Q: The target is the thiol:disulfide interchange protein DsbA from Burkholderia cepacia.

Target sequence: SPAAPASGKDFEVMKSPQPVSAPAGKVEVIEFFWYGCPHCYEFEPTIEAWVKKQGNNIDFKRVPVAFRDDFLPHSKLFYAVSALGISEKVTPAIFNAIHKQKNYLLTPQAQADFLATQGVDKKKFMDAYNSFSVQGEVNQSAKLLKDYAIDGVPTVVVQGKYKTGPAYTNSIPGTAQVLDFLVKQVQDKKL

Starting minibinder sequence: MTNEEKLEIVEKALREIAEKYPVKTEEDFDKPMEEVDELRDEFGDNEKIDKVIIFLASAYFYPFR

A: Every structure and binding outcome here comes from prediction, with nothing measured.

Q: What happens with binder substitutions Ile54 to Trp and Ser58 to Ile, both in helix 3?

A: The mutant performs about the same in silico, so the starting design remains the reference. Originally, Ile54 rests against target Arg68 and Ser58 against target Phe71. The mutant cannot be placed reliably on the target, so its contacts are unknown.

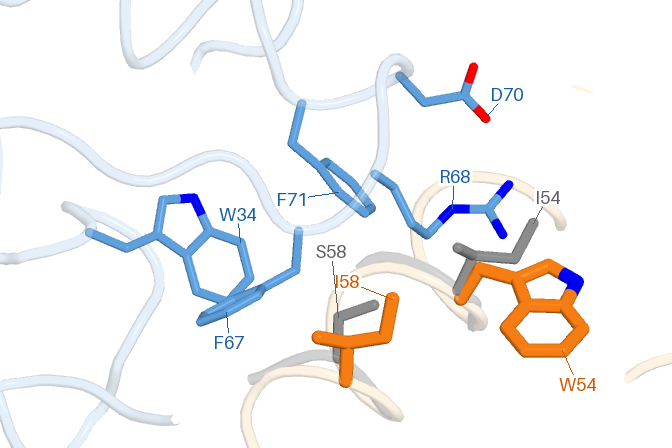
Ile54 to Trp and Ser58 to Ile near target Arg68 and Phe71, with old side chains gray, new ones orange and target residues blue. Each close-up shows one of several predicted models, with close polar atoms joined by dashes; the text counts only contacts that most of the models share.

Q: What about Glu11 to Met in helix 1, together with Ser58 to Ile?

A: This is a poorer predicted binder, and it is dropped. Binder Glu11 forms a salt bridge with target Lys102 and a hydrogen bond to target Tyr104. Methionine lacks the carboxylate for these, but the mutant's pose is uncertain and neither substitution is isolated.

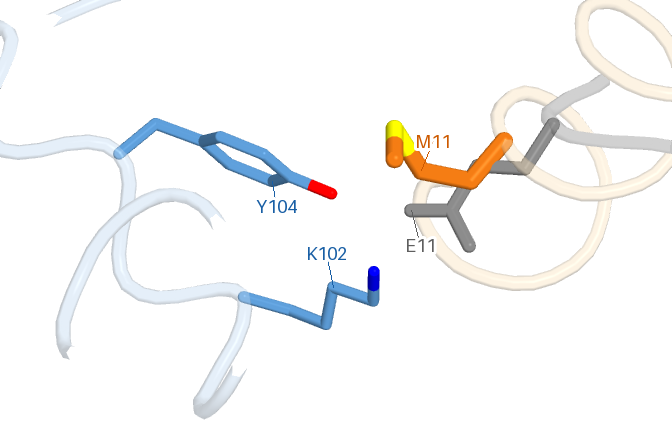
Glu11 to Met beside target Lys102 and Tyr104.

Q: And Ser58 to Phe alone?

A: It slightly outperforms the reference in silico and is carried forward. Serine touches only target Phe71, whereas phenylalanine also reaches target Arg68. The ring probably offers more surface to both the aromatic neighbor and the long arginine side chain.

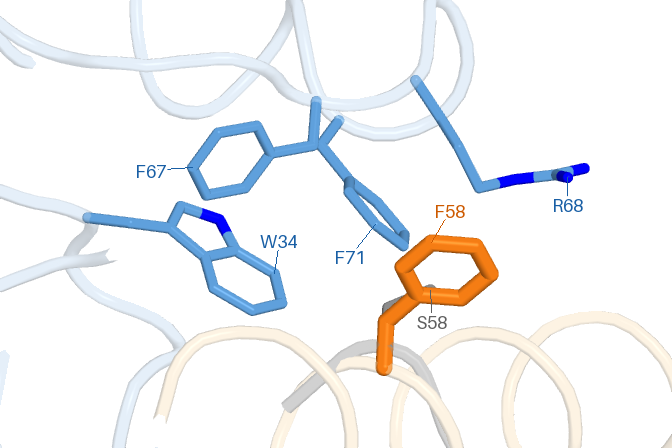
Ser58 to Phe among target Trp34, Phe67, Arg68 and Phe71.

Q: How does Phe58 to Asp compare?

A: It is a far poorer predicted binder, so Phe58 stays. No dependable pose emerges. A likely explanation is that a short, charged side chain cannot replace the ring against target Arg68 and Phe71, and is costly to shield from water.

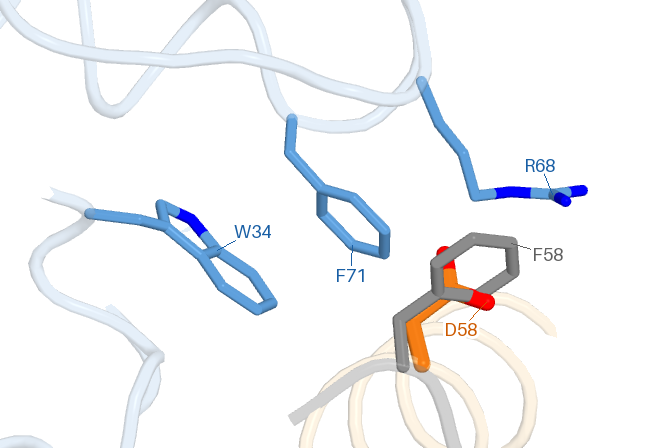
Phe58 to Asp near target Trp34, Arg68 and Phe71.

Q: What comes of Leu7 to Gln in helix 1 with Arg65 to Phe in the terminal loop?

A: The pair gives a slightly better predicted binder and becomes the reference. Leu7 has no consistent target contact, while Gln7 hydrogen-bonds to the backbone of target Lys102 and lies against Tyr104. Arg65 has a salt bridge to target Asp151 and a hydrogen bond to Tyr168; Phe65 instead meets target Trp34, Cys37 and Phe67, with a backbone hydrogen bond to His39.

Among other shifts, binder Glu11 gains a hydrogen bond to target Tyr104 and loses its salt bridge. Neither substitution can take the credit alone.

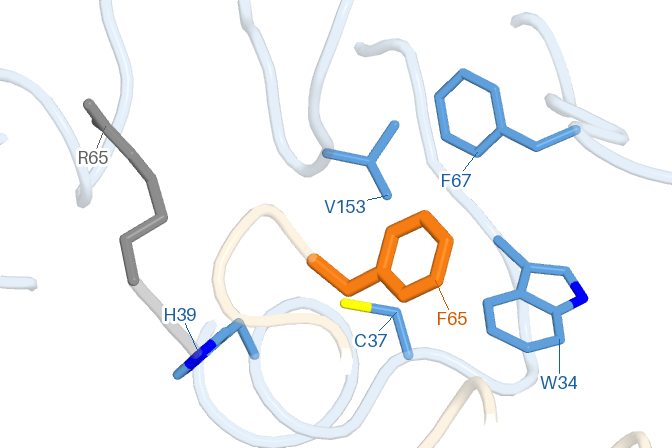
Arg65 to Phe near target Trp34, Cys37, His39 and Phe67, with the old binder overlaid on the new pose.

Q: How about Asn46 to Asp in a loop, plus Lys51 to Leu and Val52 to Ile in helix 3?

A: This mutant outperforms the reference in silico, and all three are kept. Lys51 only grazes target Leu106, whereas Leu51 settles against it and target Asp70. Binder position 52 touches target Tyr104 either way, and position 46 makes no lasting contact. Pairing leucine with leucine plausibly buries more nonpolar surface, though its share of the gain is unknown.

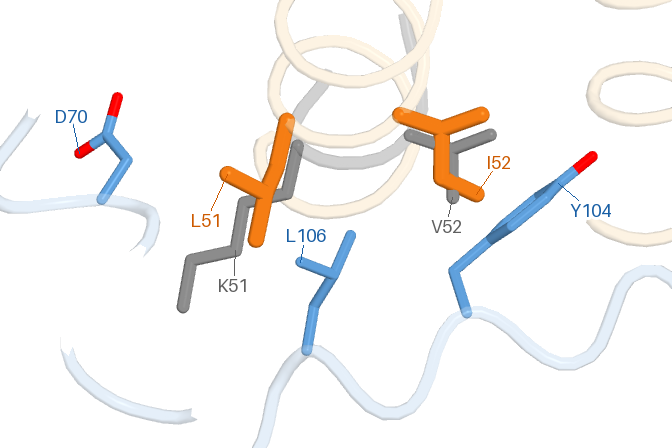
Lys51 to Leu and Val52 to Ile with target Asp70, Tyr104 and Leu106.

Q: What do Lys48 to Glu and Ala59 to Val do in helix 3?

A: They make a far better predicted binder, which is the new reference. Ala59 skims target Trp34, Gly36 and Pro38, while Val59 sits against Trp34 and Pro38, perhaps filling a nonpolar gap. Binder Leu51 loses contact with target Asp70. Position 48 has no regular target partner before or after, but its charge reversal could still matter, so the gain belongs to the pair.

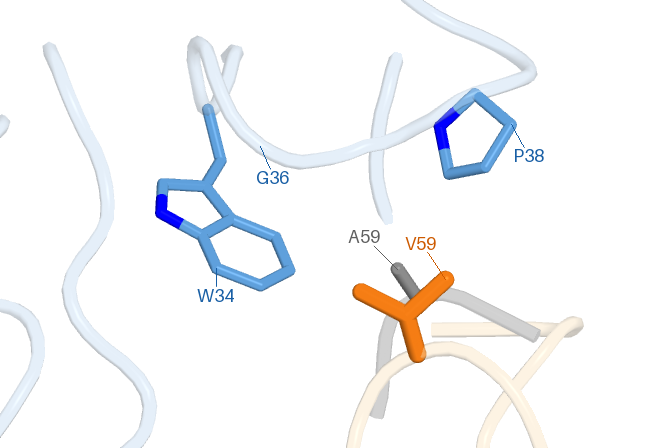
Ala59 to Val beside target Trp34, Gly36 and Pro38.

Q: And Lys24 to Ile in a loop, with Leu39 to Ile in helix 2?

A: Predicted binding is essentially unchanged, and the reference stands. Neither binder position engages the target consistently with either side chain, which fits the outcome.

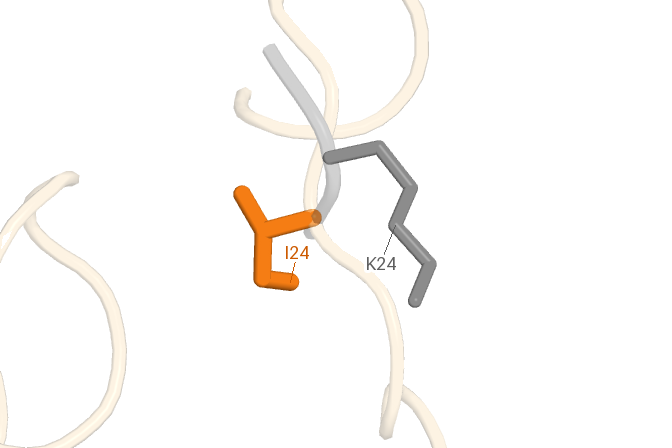
Lys24 to Ile, with no target residue near enough to draw.

Q: What about Glu11 to Val, Ile52 to Val and, in the terminal loop, Phe64 to Tyr?

A: The mutant is on a par with the reference in silico and is not adopted. Val11 still touches target Lys102 and Tyr104, without glutamate's salt bridge or hydrogen bond. Val52 stays against target Tyr104, and either ring at binder position 64 only brushes the target loop around Asp151. The polar bonds of Glu11 thus seem dispensable, at least in this combination.

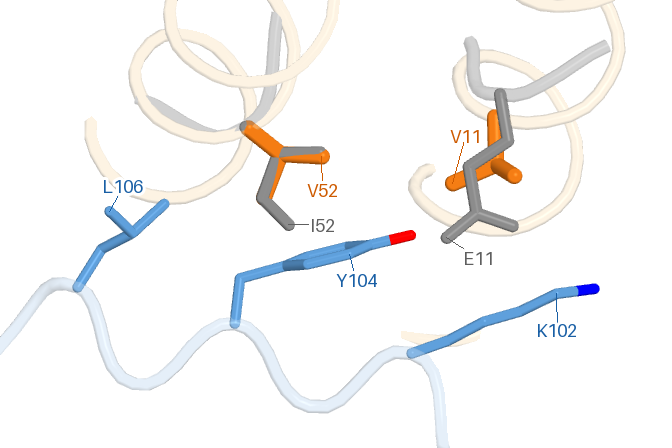
Glu11 to Val and Ile52 to Val with target Lys102, Tyr104 and Leu106.

Q: How does Ile49 to Leu in helix 3 fare?

A: It underperforms in silico, so Ile49 stays. Neither side chain has a stable contact with the target, so the contacts do not explain this. The altered branching might affect the binder's own packing.

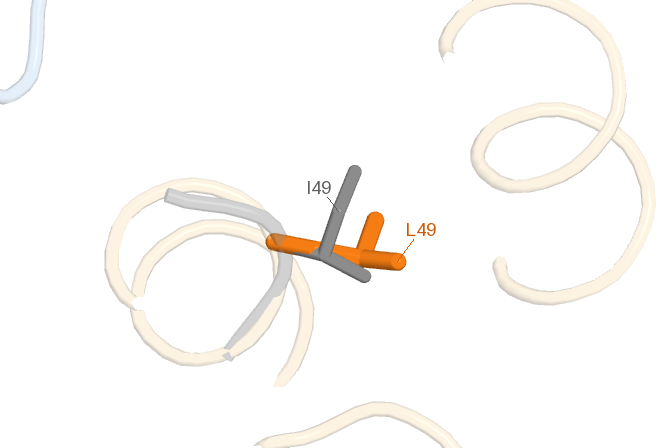
Ile49 to Leu, with no target residue within drawing range.

Q: What follows from Pro63 to Leu and Phe65 to Arg in the terminal loop?

A: This is a comparable predicted binder, leaving the reference in place. Unlike Pro63, Leu63 lies against target Trp34 and Cys37. Meanwhile, Arg65 gives up phenylalanine's contact with target Phe67 and only skirts Pro38 and His39. The effects may cancel, or both may be small.

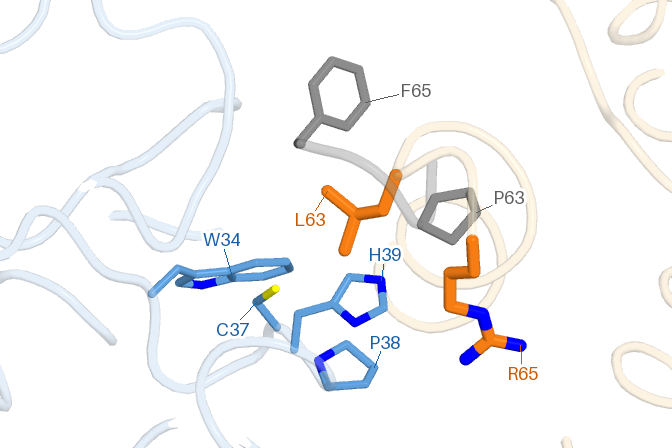
Pro63 to Leu and Phe65 to Arg near target Trp34, Cys37, Pro38 and His39, with the old binder overlaid on the new pose.

Q: And Phe65 to Arg by itself?

A: In silico it roughly matches the reference, which keeps Phe65. Arginine trades the contact with target Phe67 for salt bridges to target Glu12 and Asp151, plus backbone hydrogen bonds with Asp151 and Gly152. Binder Leu51 and Phe64 also pick up target Asp70 and Trp34, respectively. These additions bring no clear advantage, perhaps because pinning down a mobile, hydrated chain end costs about what it returns.

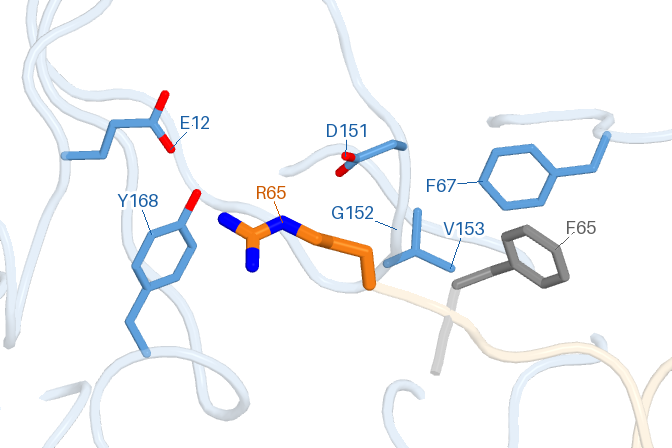
Phe65 to Arg with target Glu12, Phe67, Asp151 and Gly152.

Q: What happens with Leu51 to Ala and Phe55 to Asn in helix 3?

A: The mutant underperforms by a wide margin in silico and is discarded. Phe55 nestles among target Trp34, Gly36, Phe71, Ile98, Tyr104 and Leu106; Asn55 retains only Trp34, Phe71 and Leu106. Ala51 still touches target Leu106. Elsewhere, binder Glu11 loses its salt bridge, and binder Asp50 comes near the similarly charged target Asp70.

A small polar amide probably suits this largely hydrophobic pocket badly, although shortening position 51 may contribute too.

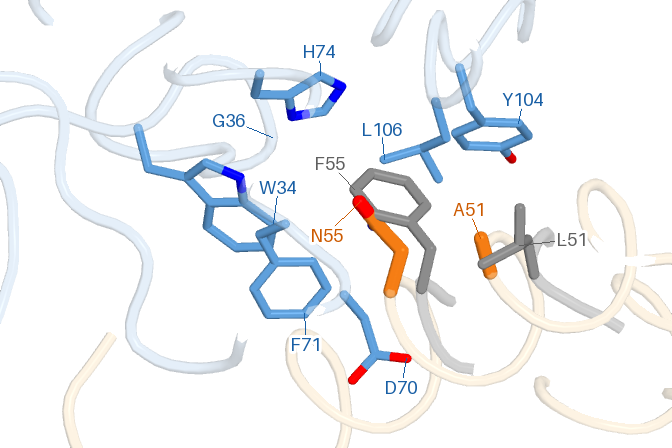
Leu51 to Ala and Phe55 to Asn among target Trp34, Phe71, Tyr104 and Leu106.

Q: How about Ile54 to Tyr?

A: The result is a far poorer predicted binder, and Ile54 is retained. Isoleucine lies against target Asp70 and Phe71. Tyrosine keeps Asp70 and gains packing and a hydrogen bond with target Arg68, but leaves Phe71, while binder Glu11 loses its salt bridge. The lost fit against Phe71 may outweigh the new bond. Bulk alone is a doubtful explanation, since tryptophan here made little difference in the earlier pairing with Ile58.

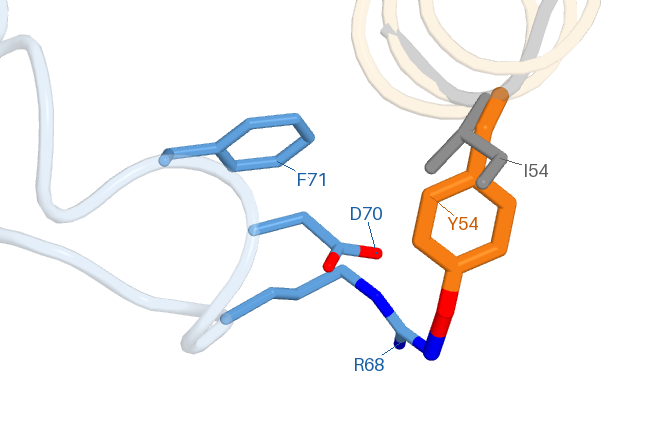
Ile54 to Tyr beside target Arg68, Asp70 and Phe71.

Q: What about Asp50 to Arg in helix 3, combined with Phe65 to Arg?

A: It heavily underperforms the reference in silico, and neither is kept. Arg65 exchanges target Phe67 for a salt bridge with target Asp151. Because that substitution is neutral alone, Asp50 to Arg is the likely cause. Yet neither residue at binder position 50 contacts the target consistently, so the contacts leave the loss unexplained.

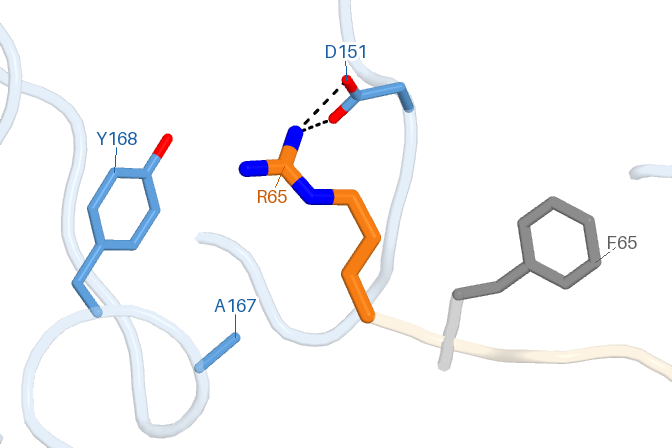
Phe65 to Arg near target Asp151, Ala167 and Tyr168, with the old binder overlaid on the new pose.

Q: What does Phe58 to Gln do?

A: It yields a poorer predicted binder, so the reference holds. Phe58 by now touches target Trp34, Phe67, Arg68 and Phe71, while glutamine reaches only Phe71. Binder Ile54 also loses its contact with Phe71. As with serine and aspartate, a polar side chain appears to cover this aromatic patch less well than a ring.

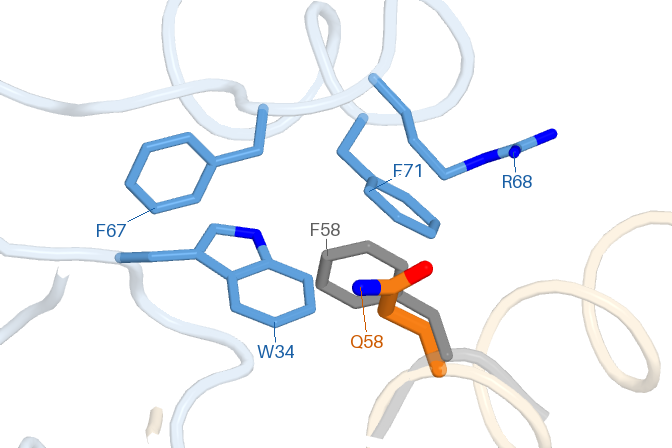
Phe58 to Gln among target Trp34, Phe67, Arg68 and Phe71.

Q: And Ile52 to Val with Phe65 to Arg?

A: This mutant slightly underperforms in silico and is set aside. Val52 keeps the contact with target Tyr104, and Arg65 rests on target Ala167 instead of Phe67. The smaller valine may fit less snugly, but it also appears in an earlier mutant with unchanged predicted binding, so any preference for isoleucine seems weak and dependent on context.

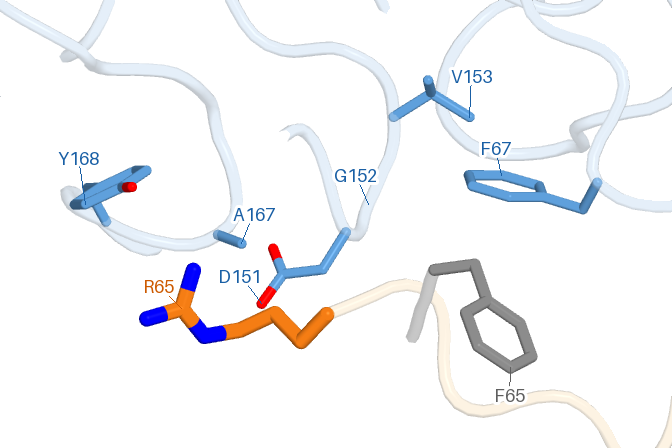
Phe65 to Arg with target Phe67, Asp151, Ala167 and Tyr168.

Q: Which design comes out best overall?

A: It is the reference carrying Leu7 to Gln, Asn46 to Asp, Lys48 to Glu, Lys51 to Leu, Val52 to Ile, Ser58 to Phe, Ala59 to Val and Arg65 to Phe. It is a far better predicted binder than the start, with a confidently modelled interface.

Final sequence: MTNEEKQEIVEKALREIAEKYPVKTEEDFDKPMEEVDELRDEFGDDEEIDLIIIFLAFVYFYPFF

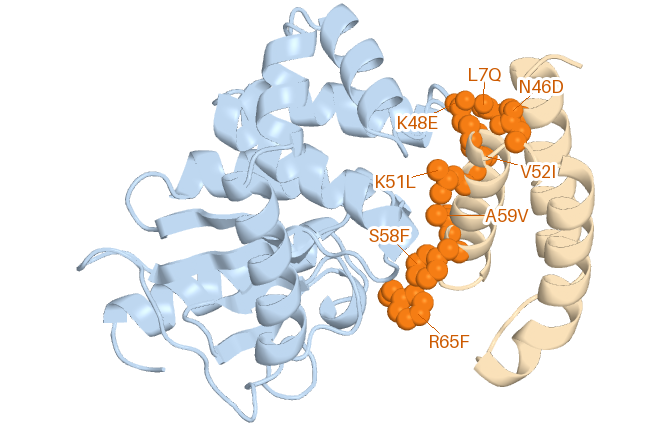
The whole final complex, with the target pale blue, the binder pale orange and side chains that differ from the start as orange spheres.

Q: What does this target want from a binder?

A: The predictions favor a hydrophobic face on binder helix 3. At its center, Phe55 fills the pocket lined by target Trp34, Phe71, Ile98, Tyr104 and Leu106, and Phe58 covers the adjoining patch with target Phe67 and Arg68. Branched aliphatic side chains surround them: Leu51 on target Leu106, Ile52 and Leu56 on target Tyr104, Ile54 on target Asp70 and Phe71, and Val59 on target Trp34 and Pro38.

From helix 1, Gln7 and Glu11 add polar bonds around target Lys102 and Tyr104, though valine at position 11 is tolerated in one combination. The binder's terminal loop is permissive, and extra salt bridges there bring no predicted gain.

The predictions argue against polar or acidic residues at binder position 58, tyrosine at 54, and shrinking 51 and 55 together to alanine and asparagine. They also disfavor leucine at 49 and probably arginine at 50, even though neither position makes a lasting contact with the target.